CyaY from Sutterella is an iron-sulfur cluster assembly protein, the bacterial relative of frataxin. The site in question lay mostly on its β-strands, with neighboring loops and a short stretch of helix around the edges.

Target sequence: MDKDTEFLTMAEAEMASLENWLEEAGDDFDCSRSGNVLTIELDSGEQVVVNIQTPMHEIWCASRFGGHHFSWREGAWRDSRTDRTLEDMIAEALRKLGGRI

Starting binder, a helical miniprotein of 94 residues: SEEERAEAERARRVREEAIRRAEAGEDVTYIDDDGNEVTMTAEELRKLLELMESRAEFYRAVYKALGAENADEIAEIDAAFFIYDMLGQGRILN

Computed backbone of the complex, before any changes:
Amino acid sequence: MDKDTEFLTMAEAEMASLENWLEEAGDDFDCSRSGNVLTIELDSGEQVVVNIQTPMHEIWCASRFGGHHFSWREGAWRDSRTDRTLEDMIAEALRKLGGRI
Amino acid sequence: SEEERAEAERARRVREEAIRRAEAGEDVTYIDDDGNEVTMTAEELRKLLELMESRAEFYRAVYKALGAENADEIAEIDAAFFIYDMLGQGRILN
Repeated sequence: MDKDTEFLTMAEAEMASLENWLEEAGDDFDCSRSGNVLTIELDSGEQVVVNIQTPMHEIWCASRFGGHHFSWREGAWRDSRTDRTLEDMIAEALRKLGGRI
Repeated sequence: SEEERAEAERARRVREEAIRRAEAGEDVTYIDDDGNEVTMTAEELRKLLELMESRAEFYRAVYKALGAENADEIAEIDAAFFIYDMLGQGRILN
């Protein structure tokens, strides 16, 4: 299996895990998926975007406050700058936007 | 944080230096993450900068759609870090 296919398999699993996590977190978050983009929308209309970036083997997560890149390292999808995990940083972004999580 | 701001400034300087060298036809030699000396030719550097600009345009559009007041600045910082990381986080030797 080539590196791009291995990455995509892992990235798709992470996207599915994120959708399930956010559905279980409550009714506050509307998740929609279009291609490589997962959009998480709050009732306010504020959004967090999670995007698979296959050429770099990274997942990008962004809000109006900025964005971060994550790669698979040490058993998790970790931020290139801080070692924080993708889920932790999504939760932080959602809280800053007024979400209950 | 103060550390994050300082690193962003270093990344901006590395991006500016990369642009200068590409325009001047100068190679860049840096220490990669494994500790090896690597030389990127001016042509390779120009191609890297073209990729950086394409990514920056995409990020800028997304940040604007998300309602970021400083979309251009955020996208510029993201682009600078791309170059910074590709050039050994600024461990330039020449």

Structures and outcomes alike came from comparing computed predictions, and nothing was measured. Each variant was built on the current lead, the best design so far, and replaced it only if it did better. Substitutions always refer to the binder.

## Variant 1: Asp85Asn

Asp85, in the binder's third helix, formed a salt bridge with the target's Arg81. Asp85Asn seemed favorable to predicted binding and became the current lead. The asparagine made no lasting contact and binder Phe81 left Arg81, while binder Arg55 settled against the target's His69. The salt bridge was evidently dispensable, though the contacts did not explain the gain.

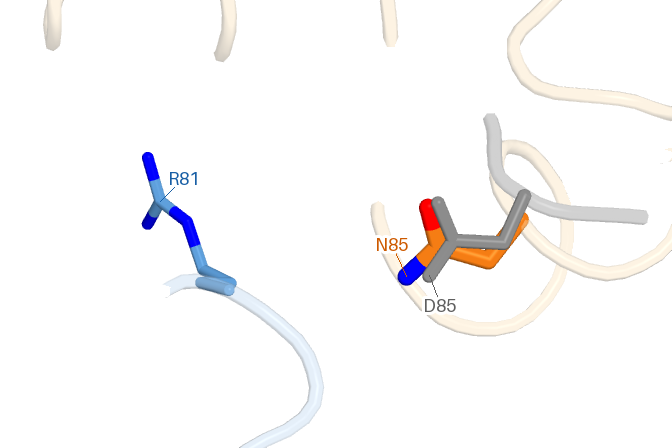
Asp85Asn beside Arg81, with the old side chain in gray, the new one in orange and target residues in blue. The close-ups each come from a single predicted structure, whose polar contacts are dashed; a bond that most other predictions lack is treated as absent in the text.

## Variant 2: Phe58Tyr

Phe58, in the second helix, rested on the target's Asn51 and Trp60. Phe58Tyr left the modelled interaction about the same and was not kept. The tyrosine hydrogen-bonded to Asn51, perhaps making up for the packing it lost.

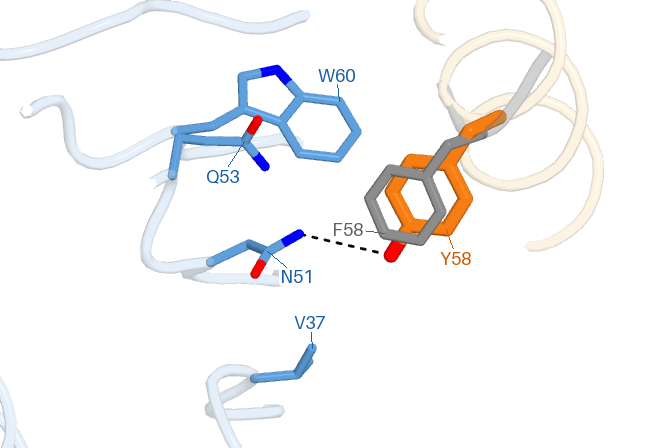
Phe58Tyr with the target's Val37, Asn51, Gln53 and Trp60.

## Variant 3: Leu66Phe

Leu66, also in the second helix, nestled among the target's Gln47, Ala62, Ser63 and Arg64. Per the model, Leu66Phe probably lowered affinity sharply. No reliable complex emerged, suggesting that a rigid ring was too bulky for this spot.

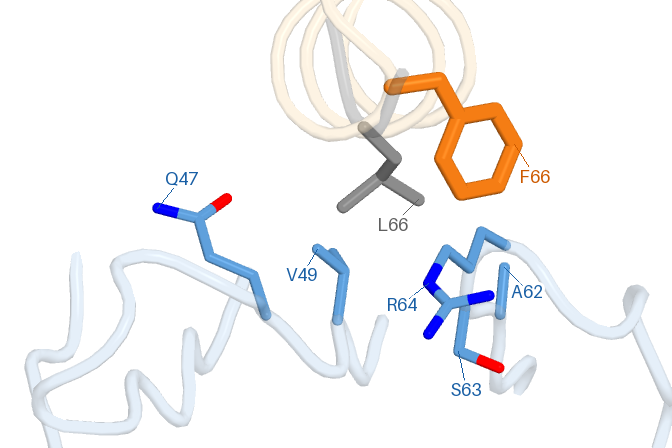
Leu66Phe with the target's Gln47, Val49, Ala62, Ser63 and Arg64.

## Variant 4: Ser54Lys/Tyr59His

In the second helix, Ser54 had no regular partner, while Tyr59 lay against the target's Gln53, Trp60 and His69, hydrogen-bonding to the last. Together, the substitutions strengthened predicted binding, and both entered the current lead.

Lys54 stayed clear of the target. His59 still touched Trp60 and His69 and hydrogen-bonded to Gln53. Binder Arg55 also engaged Gln53, and binder Leu51 reached the target's Pro55. The smaller ring may have let the helix settle closer, but neither substitution was tested alone.

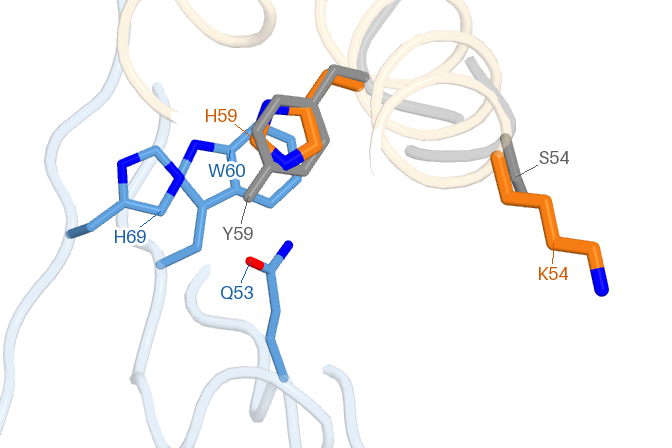
Ser54Lys/Tyr59His with the target's Gln53, Trp60 and His69.

## Variant 5: Phe81Tyr

In the current lead, third-helix Phe81 was again leaning on the target's Arg81. Phe81Tyr came out neutral for predicted affinity and was set aside. Tyrosine made the same contact, its hydroxyl apparently adding nothing.

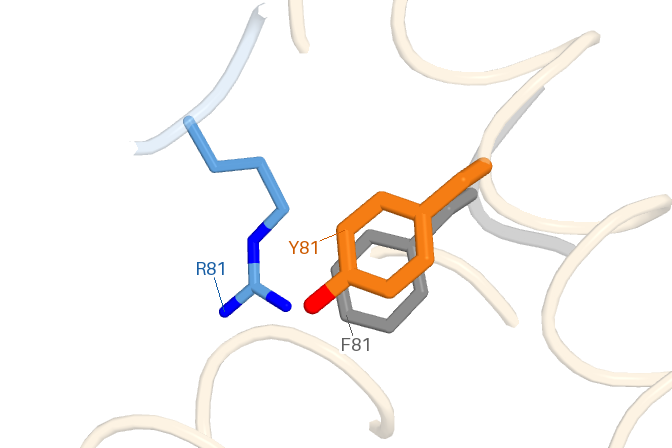
Phe81Tyr beside the target's Arg81.

## Variant 6: Leu66Arg/Ile74Val

Leu66 now touched the target's Val49 as well as its earlier partners, and third-helix Ile74 touched the target's Gly66. The pair appeared highly unfavorable to modelled binding. The binder could not be placed with confidence. A charge in leucine's snug position was a plausible cause, though the shorter valine may have contributed.

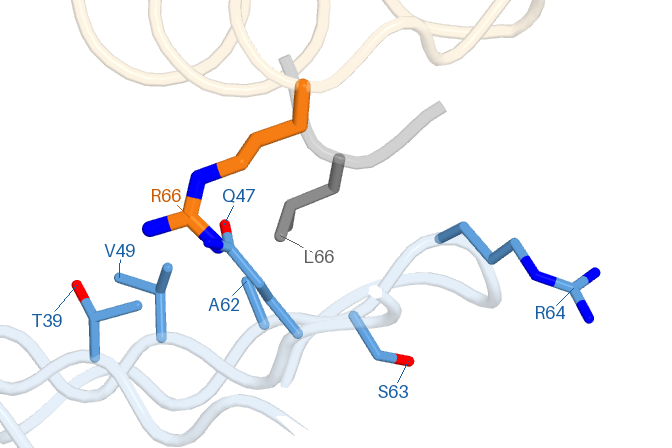
Leu66Arg, overlaid on the earlier design's pose, with the target's Gln47, Val49, Ala62, Ser63 and Arg64.

## Variant 7: Glu7Asp

Glu7, in the first helix, made a salt bridge with the target's Arg81. Glu7Asp left the predicted interaction essentially alone, and the current lead stood. The shorter acid lost the bridge, and binder Arg55 stopped packing against the target's Gln53. Exposed ion pairs compete with water, which may explain the small cost.

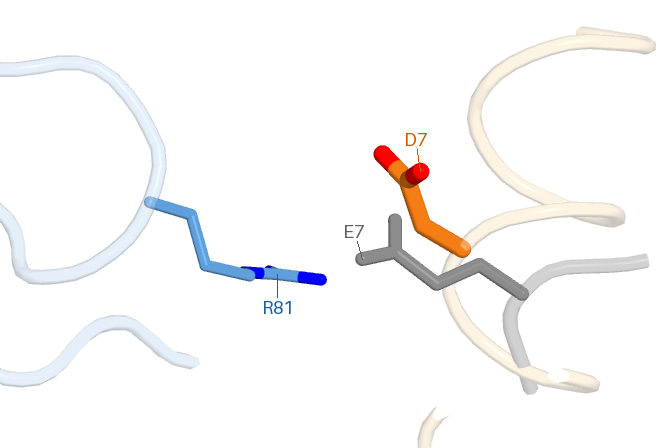
Glu7Asp beside the target's Arg81.

## Variant 8: Phe58Leu

Phe58 still lay across the target's Asn51 and Trp60. According to the model, Phe58Leu probably did not alter affinity, so it was not adopted. Leucine only grazed Asn51 and the target's Gln53, implying that the ring's packing was not essential.

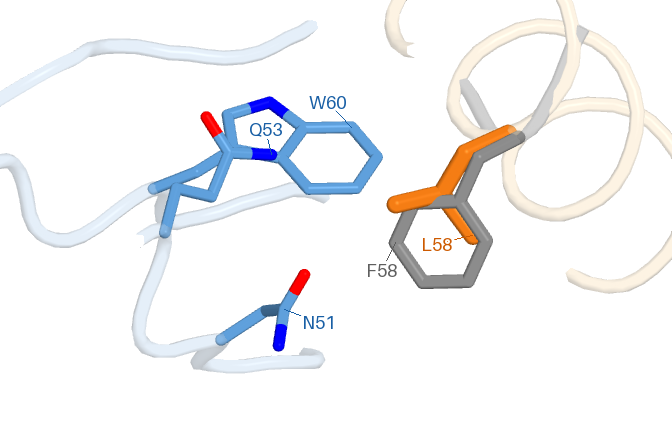
Phe58Leu with the target's Asn51, Gln53 and Trp60.

## Variant 9: Tyr63Ala

Tyr63, in the second helix, covered the target's Trp60, Ala62, Gly66 and Gly67, hydrogen-bonding to Trp60 and the Gly67 backbone. Tyr63Ala greatly weakened predicted binding. Alanine held none of these contacts, and binder Leu51, Arg55 and Leu66 each lost one, although His59 gained a hydrogen bond to the target's His69. A methyl group was probably too small to cover this surface.

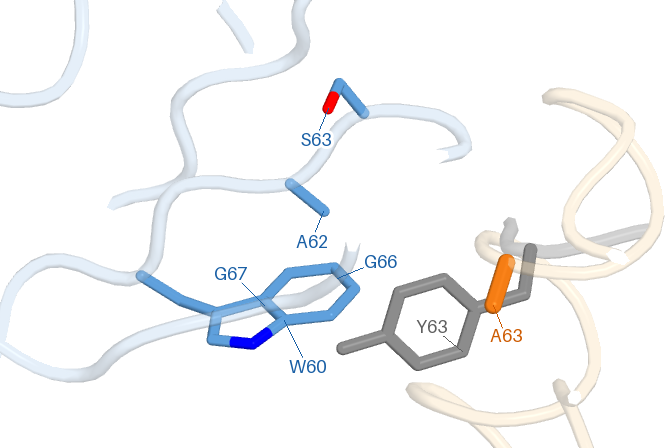
Tyr63Ala with the target's Trp60, Ala62, Ser63, Gly66 and Gly67.

## Variant 10: Tyr63Arg/Leu66Lys

Between them, Tyr63 and Leu66 spanned the target's surface from Trp60 and Gly67 to Val49 and Arg64. The double substitution was computed to be strongly affinity-reducing. It gave no trustworthy pose. Two positive charges likely suited this greasy patch poorly, especially near Arg64, but their effects could not be separated.

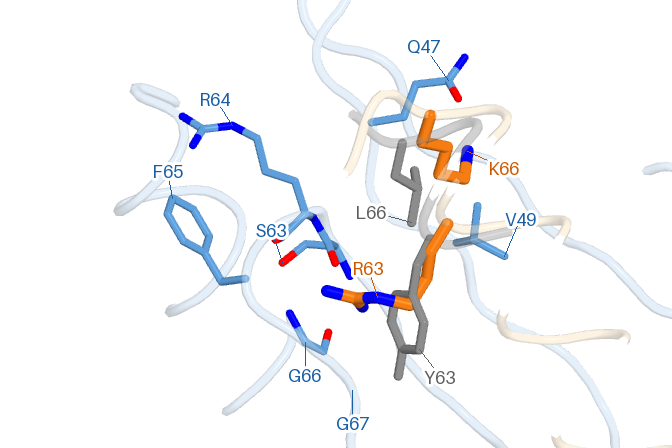
Tyr63Arg/Leu66Lys, overlaid on the earlier design's pose, with the target's Gln47, Val49, Arg64, Gly66 and Gly67.

## Variant 11: Phe81His

Binder Phe81 had the target's Arg81 as its only partner. Phe81His seemed inconsequential for predicted binding and was dropped. Histidine merely brushed the arginine, suggesting that this contact carried little weight.

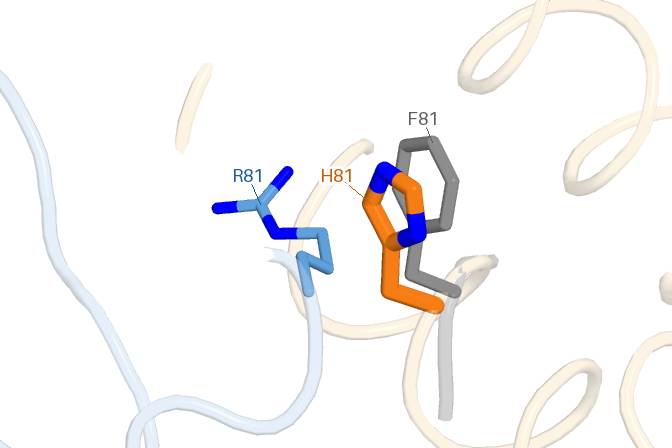
Phe81His beside the target's Arg81.

## Variant 12: Leu66Met

Leu66 sat against the target's Gln47, Val49, Ala62, Ser63 and Arg64. Leu66Met markedly weakened the modelled interaction. Methionine reached the same residues, but binder Tyr63 lost its hydrogen bond to the target's Trp60 and its packing on Gly67, and binder Arg55 loosened from the target's Gln53. Leucine's branched shape may have seated the helix in a way that a flexible, linear chain could not.

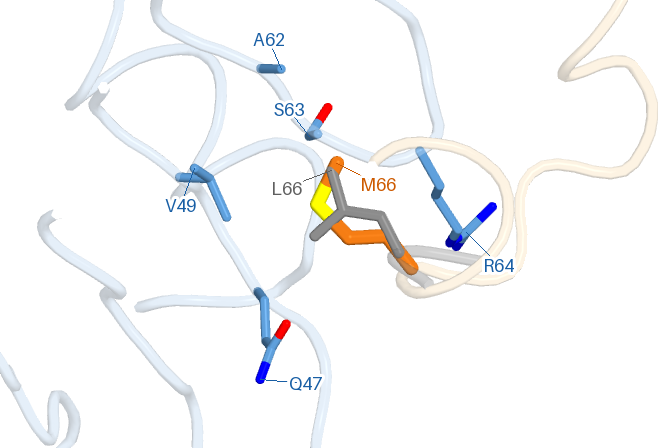
Leu66Met with the target's Gln47, Val49, Ala62, Ser63 and Arg64.

## Variant 13: Ala68Gly

Ala68, in the loop after the second helix, touched the target's Arg64. By the model's estimate, Ala68Gly lowered affinity substantially. Glycine hardly reached Arg64, binder Tyr63 lost its hydrogen bond to the target's Trp60, and binder Ile74 left the target's Gly66. Removing the methyl probably both cost packing and slackened the loop.

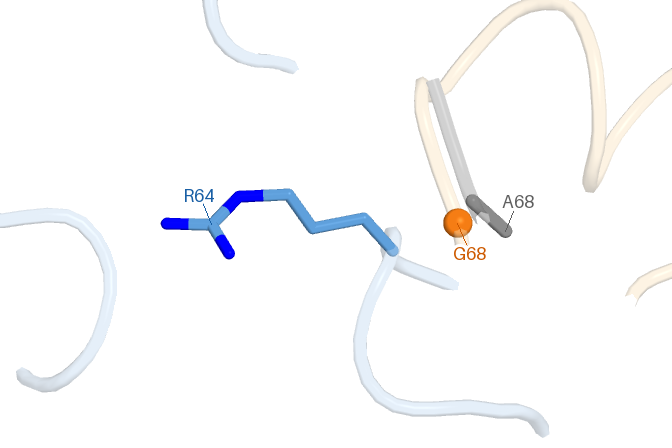
Ala68Gly beside the target's Arg64.

## Variant 14: Phe58Trp/Val62Leu

Phe58 contacted the target's Asn51 and Trp60, and Val62, a helical turn away, contacted the target's Val49 and Trp60. Enlarging both weakened predicted binding considerably. Trp58 found no stable partner, and although Leu62 kept valine's contacts, binder Leu51, Arg55 and Leu66 each lost one. Extra bulk at either position may have propped the helix away from the sheet.

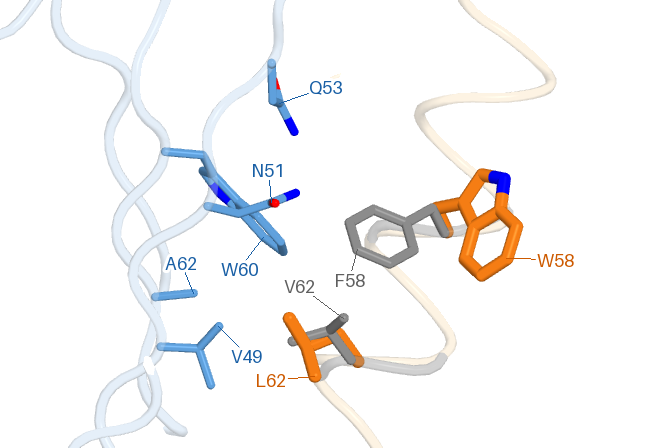
Phe58Trp/Val62Leu with the target's Val49, Asn51, Gln53, Trp60 and Ala62.

## Variant 15: Val62Glu

Val62 sat on the nonpolar side chains of the target's Val49 and Trp60. Val62Glu was predicted to cut affinity severely. The model found no convincing docked arrangement, probably because a carboxylate here would shed water without gaining a countercharge.

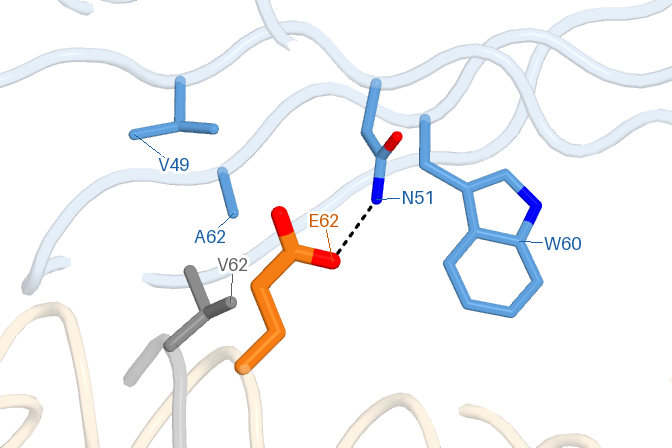
Val62Glu with the target's Val49, Asn51, Trp60 and Ala62.

## Variant 16: Ala68Val

Loop residue Ala68 reached only the target's Arg64. Ala68Val appeared favorable to modelled binding and joined the current lead. Valine touched both Arg64 and the target's Gly66. That better fill seemingly outweighed several losses: binder Tyr63's hydrogen bond to the target's Gly67 backbone, Leu66's contact with Arg64, and Ile74's with Gly66.

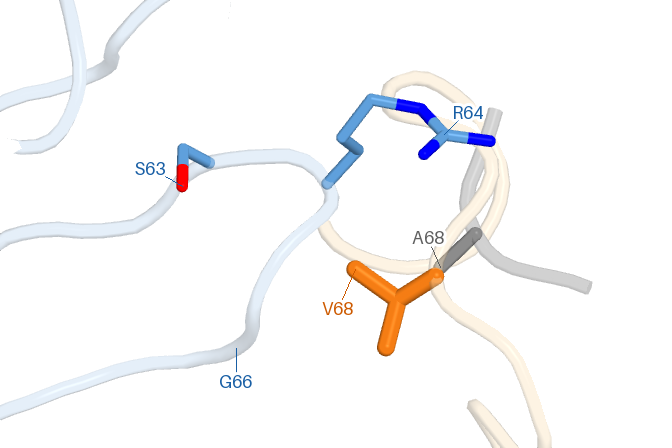
Ala68Val with the target's Ser63, Arg64 and Gly66.

## Variant 17: Val68Trp

Val68 now lay against the target's Arg64 and Gly66. Val68Trp drastically weakened the predicted interaction. No dependable pose remained, suggesting that the space that accepted valine could not take an indole.

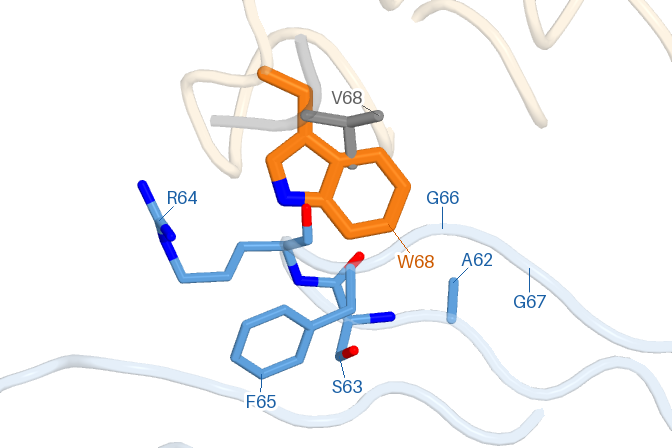
Val68Trp, overlaid on the earlier design's pose, with the target's Ala62 through Gly67.

## Variant 18: Arg55Tyr/Tyr63Leu

Second-helix Arg55 hydrogen-bonded to the target's Gln53 and touched Met56, while Tyr63 covered the target's Trp60, Ala62, Gly66 and Gly67. Per the model, the pair probably left affinity about unchanged, and it was not kept.

Leu63 retained only Trp60, but Tyr55 spread over the target's Gln53, Pro55 and Met56. Binder Phe58, Asp78 and Phe82 gained contacts with the target's Val37, His69 and Pro55, respectively. These gains may have offset the lost ring, or leucine may simply have been large enough.

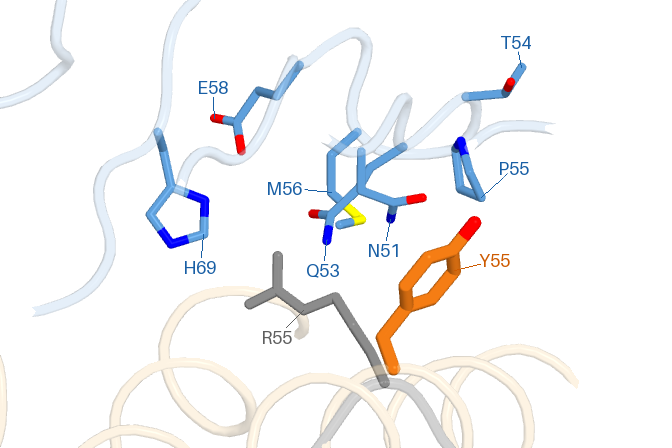
Arg55Tyr with the target's Gln53, Pro55, Met56 and His69.

## Variant 19: Ala65Lys/Phe81Tyr

Neither Ala65, in the second helix, nor Phe81 was in consistent contact with the target in the current lead. The pair left predicted binding as it was and was not adopted. Lys65 just skimmed the target's Gln47 and Tyr81 stayed free, so both positions appeared peripheral.

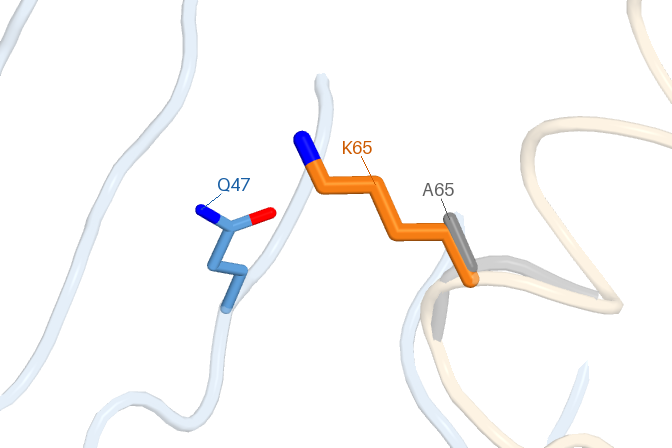
Ala65Lys beside the target's Gln47.

## What this target wants

The best design was variant 16, carrying Ser54Lys/Tyr59His/Ala68Val/Asp85Asn. Its modelled interface was confident, and its predicted binding was far better than that of the starting design.

Final sequence: SEEERAEAERARRVREEAIRRAEAGEDVTYIDDDGNEVTMTAEELRKLLELMEKRAEFHRAVYKALGVENADEIAEIDAAFFIYNMLGQGRILN

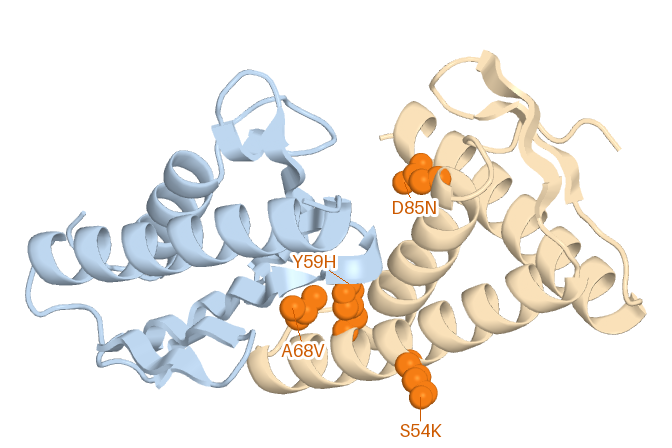
The final complex, with the target in pale blue, the binder in pale orange and the side chains changed from the start as orange spheres.

The predictions favored a closely fitted, largely nonpolar second helix across the target's Val49, Trp60 and Ala62. On the binder, that meant valine at 62, leucine specifically at 66, and a sizeable hydrophobic residue at 63, where tyrosine served and leucine was tolerated alongside Tyr55. Loop position 68 did best with valine against the target's Arg64 and Gly66. Near the target's Gln53, Arg55 and His59 supplied hydrogen bonds, with His59 favored only as tested, together with Lys54.

Binder positions 58 and 81 were more forgiving, and the salt bridges from 7 and 85 to the target's Arg81 were each expendable. The predictions argued against charged residues in the patch formed by binder positions 62, 63 and 66, large rings at 66 or 68, enlarging 58 and 62 together, and trimming 63 to alanine or 68 to glycine.